The target is a DUF6477 family protein from Planktomarina, or possibly one domain of it.

Target sequence: MRHIELRLNTLKRPKLMLEAARNGLASYDPSRHLPGLLGGSLHRSKTGQLDCLLDIEETYNRLRKEKRAEYSPARHIRYLIAILAEYSSLKKT

Starting nanobody, numbered sequentially like the target: QVKLEESGGGLVQAGRSLRLSCAASEHKGIIFQMGWFRQAPGKERESVAVIFIASGRTSYADSVKGRFTISRDNAKKTLYLQMNSLKPEDTAVYYCAAHIDGPPPNVSWGQGTQVTVSS

Every structure and binding outcome here comes from prediction, and none from measurement.

The first trial changes Q to E at position 33 in CDR1, where glutamine rests on target L42 and hydrogen-bonds to H43. The variant shows better predicted binding and becomes the current lead. Glutamate keeps both contacts, while binder A54 gains target E58 and binder S55 bonds to target D55. A carboxylate may suit the histidine better, though the local contacts do not establish this.

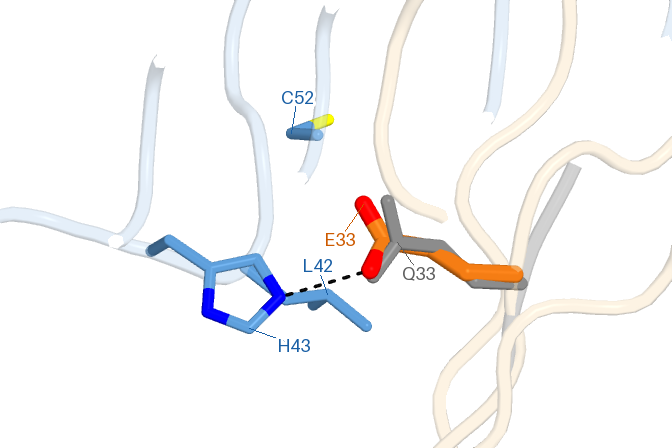
Q to E at position 33 beside target L42, H43 and C52, with the old side chain gray, the new one orange and target residues blue. Here and below, any dashes link polar atoms that lie close in one sampled model; the text follows the consensus of the predictions, so the two can differ.

The next edit is P to V at position 105, a CDR3 proline lying against target L37 and L38. With valine in place, the binder is predicted to fall far short of the current lead. Valine keeps both leucines and adds G39, but neighbouring binder P104 leaves target G36. Proline's backbone constraint may matter more than its contacts.

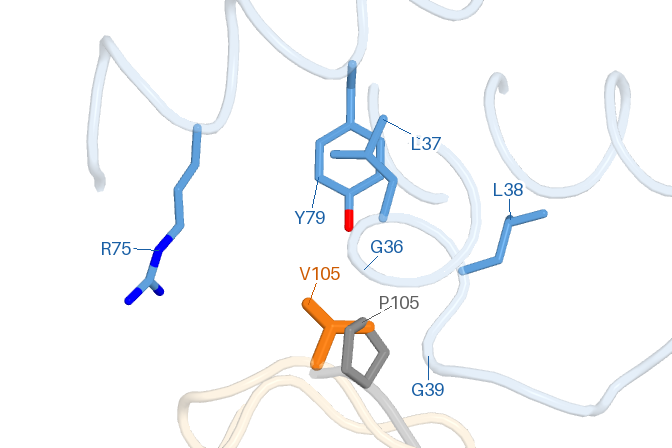
P to V at position 105, with target G36, L37, L38 and G39.

If the same proline on L37 and L38 instead undergoes P to F at position 105, engagement will likely be severely impaired. Phenylalanine loses both leucines and only grazes target G39 and G40, suggesting that added hydrophobic bulk cannot replace proline's shape.

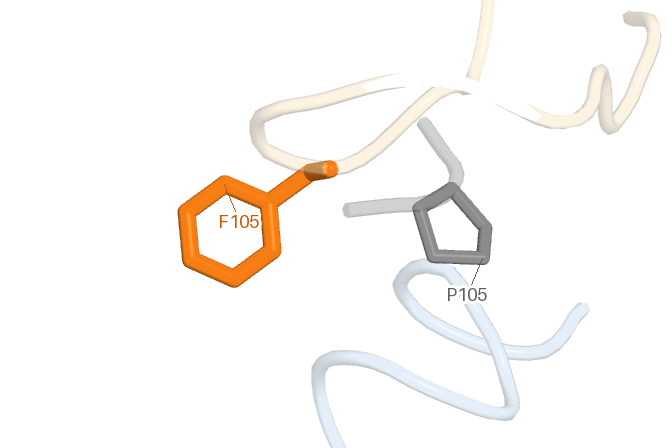
P to F at position 105, with the old binder laid onto the new pose and no target residue close enough to draw.

In CDR2, binder F52 lies against target H43 and D55. F to N at position 52 is expected to lower affinity sharply. The variant cannot be placed on the target with confidence, so its contacts are unknown; a small polar amide is plausibly a poor substitute for nonpolar packing.

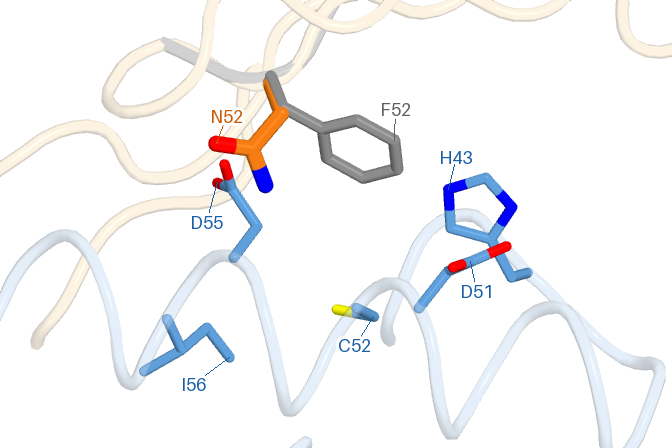
F to N at position 52, laid onto the earlier pose, with target H43, D51, C52, D55 and I56.

D to Y at position 101 replaces a CDR3 aspartate that hydrogen-bonds to target Y60 and forms a salt bridge with R75. Our model estimates that this greatly diminishes binding. Again no reliable pose emerges. Tyrosine is bulky and neutral, and losing the charge pair is a likely cause.

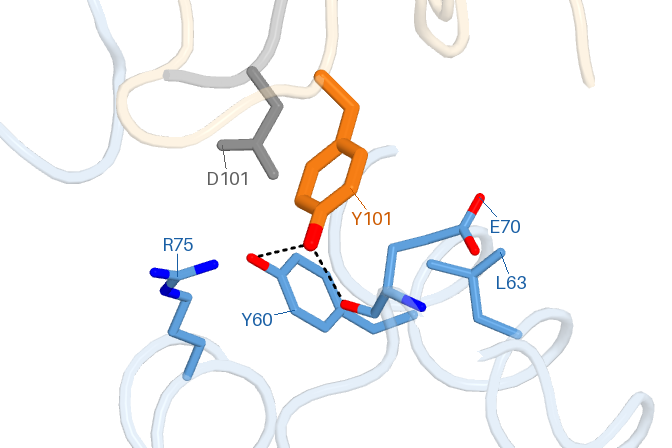
D to Y at position 101, with target Y60, L63, E70 and R75.

G to K at position 35 adds a long side chain where CDR1 only brushes target L42. The variant shows much poorer predicted binding. Lysine bonds to the backbone of target G39, but the pose shifts: binder E33 loses L42 and H43, and framework F37 loses L42. Glycine probably leaves room that this target loop needs.

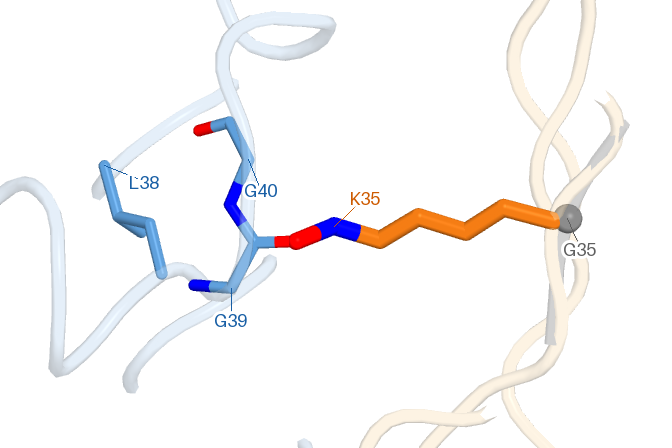
G to K at position 35, with the old binder laid onto the new pose and target L38, G39 and G40.

Binder V107, in CDR3, sits against target G40, S41 and L42. With V to L at position 107, the binder is predicted to underperform the current lead. Leucine retains G40 and L42 but gives up S41, so the more compact valine seems to follow this loop better.

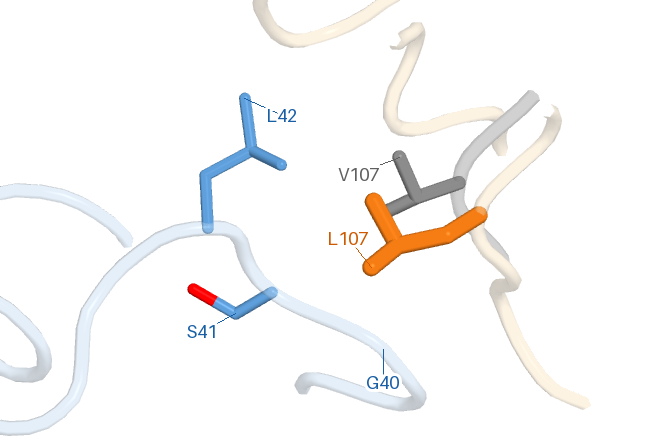
V to L at position 107, with target G40, S41 and L42.

P to G at position 105 removes the ring that meets target L37 and L38. If the binder takes on this edit, its engagement will likely be impaired, though less than with valine or phenylalanine. Glycine merely skims target G39 and G40, and binder H99 loses its bond to the L38 backbone. All three replacements are consistent with proline holding CDR3 in shape.

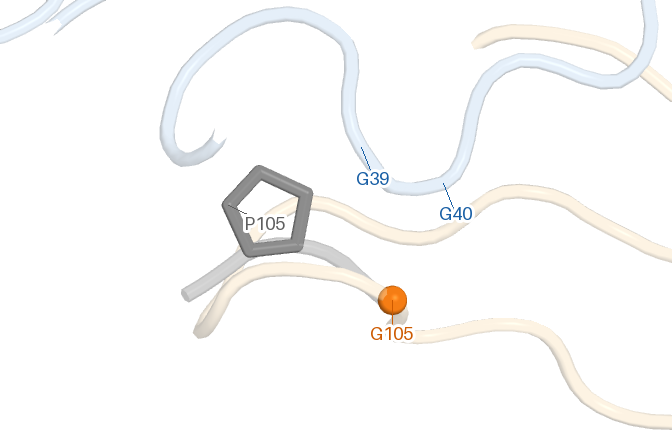
P to G at position 105, with the old binder laid onto the new pose and target G39 and G40.

G to Y at position 35, at the glycine lightly touching target L42, is expected to lower affinity substantially. Tyrosine packs against target G40 and hydrogen-bonds to its backbone and to H43, yet binder E33 loses L42 and binder S55 loses its bond to target D55. As with lysine, the new bonds appear to come at the expense of the existing fit.

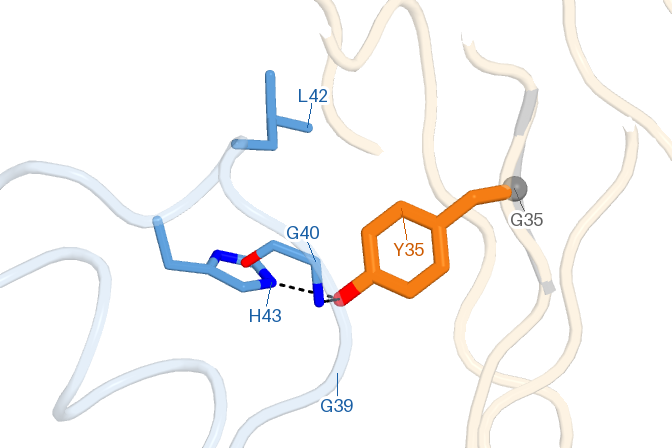
G to Y at position 35, with the old binder laid onto the new pose and target G39, G40, L42 and H43.

V to Y at position 107 puts an aromatic ring in place of the valine spanning target G40, S41 and L42. Our model estimates that this diminishes binding. Tyrosine keeps only L42, and binder E33 and H99 lose their packing on L42 and S41, respectively. A larger residue again seems to fit less closely.

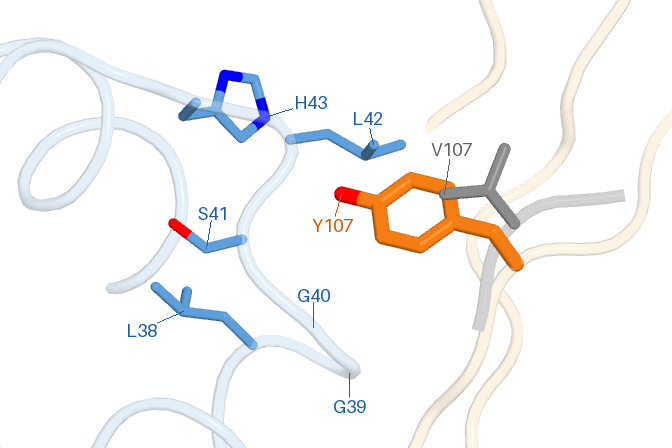
V to Y at position 107, with the target stretch from L38 to H43.

F to L at position 52 exchanges the ring against target H43 and D55 for a branched aliphatic chain. The variant shows better predicted binding and becomes the current lead, carrying E33 with it. Leucine keeps both partners and adds target D51 and C52, while binder E33 gains hydrogen bonds to target S41 and the L42 backbone. Although some contacts elsewhere lapse, leucine probably lets the binder settle more snugly between loop and helix.

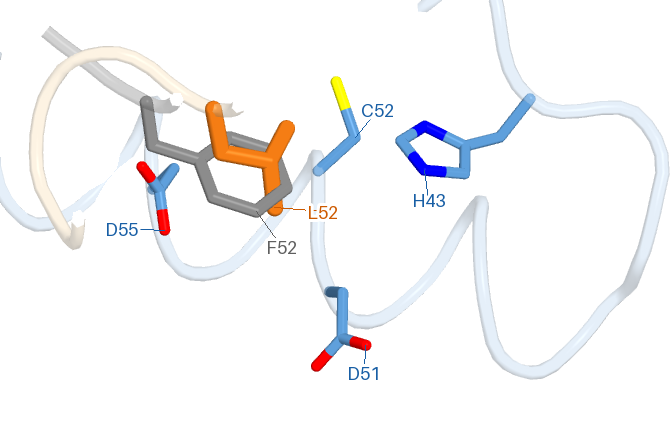
F to L at position 52, with target H43, D51, C52 and D55.

L to R at position 52 then replaces the leucine touching target H43, D51, C52 and D55. With arginine in place, the binder is predicted to trail the current lead by a wide margin. Arginine forms a salt bridge with D51 but loses H43 and C52, and binder E33 parts from target S41. Despite the nearby acids, this site appears to favor nonpolar packing.

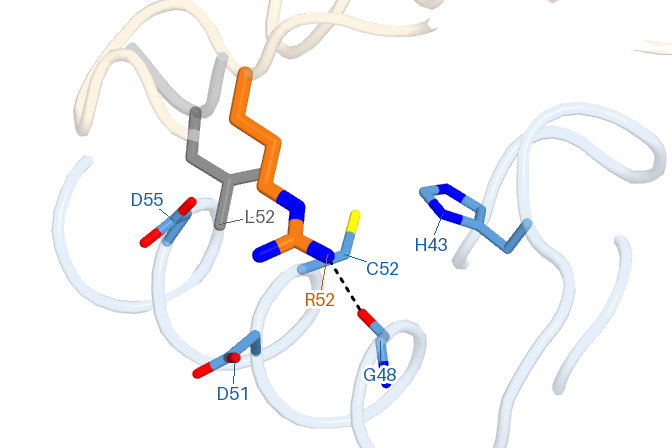
L to R at position 52, with target H43, D51, C52 and D55.

Binder S55, in CDR2, makes backbone and side-chain hydrogen bonds with target D55. If the binder takes on S to V at position 55, engagement will likely be badly impaired. Valine makes no persistent target contact, and binder A54 stops packing against D55. The missing hydroxyl is a plausible explanation.

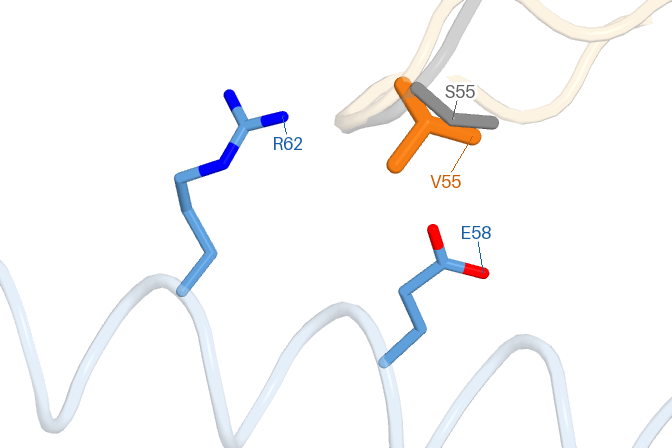
S to V at position 55, with the old binder laid onto the new pose and target E58 and R62.

S to K at position 55, replacing the same partner of target D55, is expected to lower affinity steeply. Lysine forms a salt bridge with target E58, but gives up the bonds to D55 and approaches the like-charged target R7. Both substitutions point to the value of a short hydrogen-bond donor.

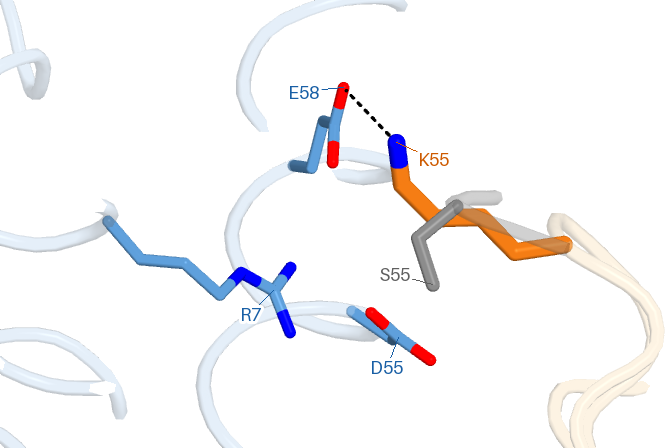
S to K at position 55, with target R7, D55 and E58.

I to N at position 53 alters a CDR2 residue in only glancing contact with target D55. Our model estimates essentially no change in binding, and the current lead stays. The variant gains a backbone hydrogen bond to D55, but binder L52 and S59 lose target H43, so gains and losses may cancel.

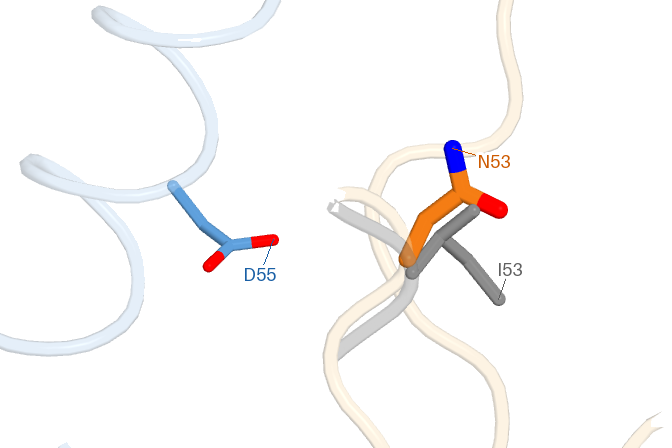
I to N at position 53, with target D55.

In CDR1, binder F32 rests on target I56. The variant with F to L at position 32 shows far poorer predicted binding. Leucine keeps I56 and adds T59, while binder I30 loses T59. These contacts do little to explain so large a drop, though the aromatic ring may fill the space or support CDR1 better.

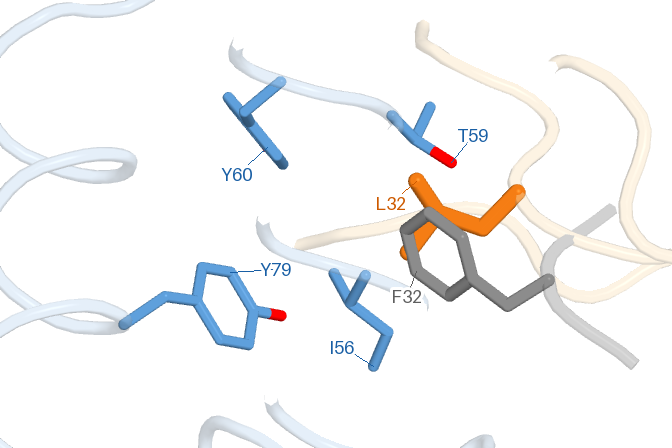
F to L at position 32, with target I56, T59, Y60 and Y79.

L to V at position 52 shortens the side chain that meets target H43, D51, C52 and D55. With this edit, the binder is predicted to do much worse than the current lead. Valine holds only D55, the pose shifts, and binder E33 loses its bonds to target S41 and L42. The position evidently needs reach as well as hydrophobicity.

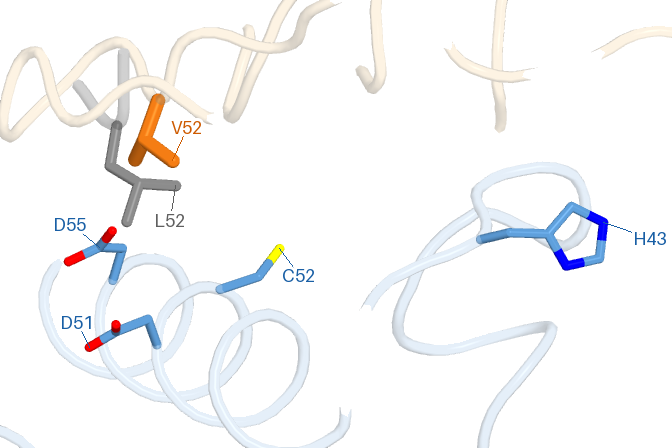
L to V at position 52, with target H43, D51, C52 and D55.

If the isoleucine just touching target D55 undergoes I to L at position 53, engagement will likely be preserved, and the current lead is kept. Leucine makes equally little contact, which suggests that this side chain contributes little to the interface.

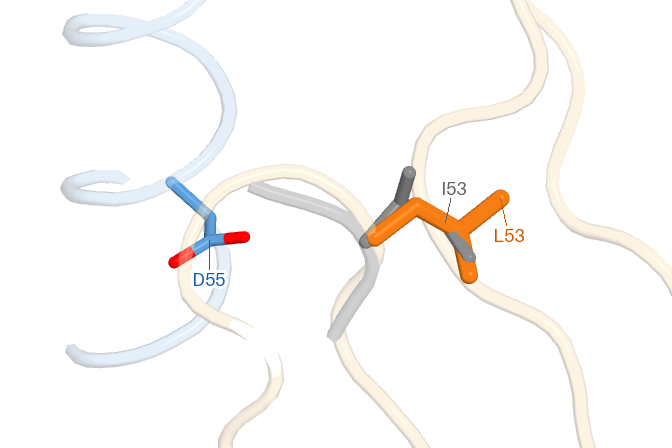
I to L at position 53, with target D55.

The best design combines Q to E at position 33 with F to L at position 52. It has a confidently modelled interface and is predicted to bind far better than the starting nanobody.

Its sequence is: QVKLEESGGGLVQAGRSLRLSCAASEHKGIIFEMGWFRQAPGKERESVAVILIASGRTSYADSVKGRFTISRDNAKKTLYLQMNSLKPEDTAVYYCAAHIDGPPPNVSWGQGTQVTVSS

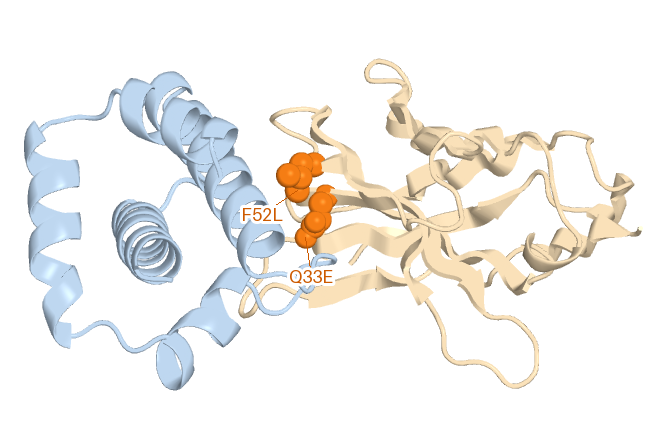
The whole final complex, with the target pale blue, the binder pale orange and the side chains that differ from the start as orange spheres.

The predictions favor a binder that fits closely around the target loop from G40 to H43 and the helix beginning near D51. On the loop, this means glutamate at binder position 33 for hydrogen bonds, a compact valine at 107 and glycine at 35, with F37, V50 and A97 also surrounding target L42. On the helix, it means leucine at 52 to span target H43 to D55, serine at 55 to bond with target D55, and phenylalanine at 32 against target I56. In CDR3, aspartate at 101 pairs with target Y60 and R75, and proline is preferred at 105, probably for loop shape, since it has no notable target contact in the best design. Position 53 tolerates both replacements tried.

The predictions disfavor large side chains at binder positions 35 and 107, short or polar ones at 52, and loss of the charge at 101. They also argue against positive residues at 52 or 55, where a new salt bridge does not make up for the packing or hydrogen bonds it displaces.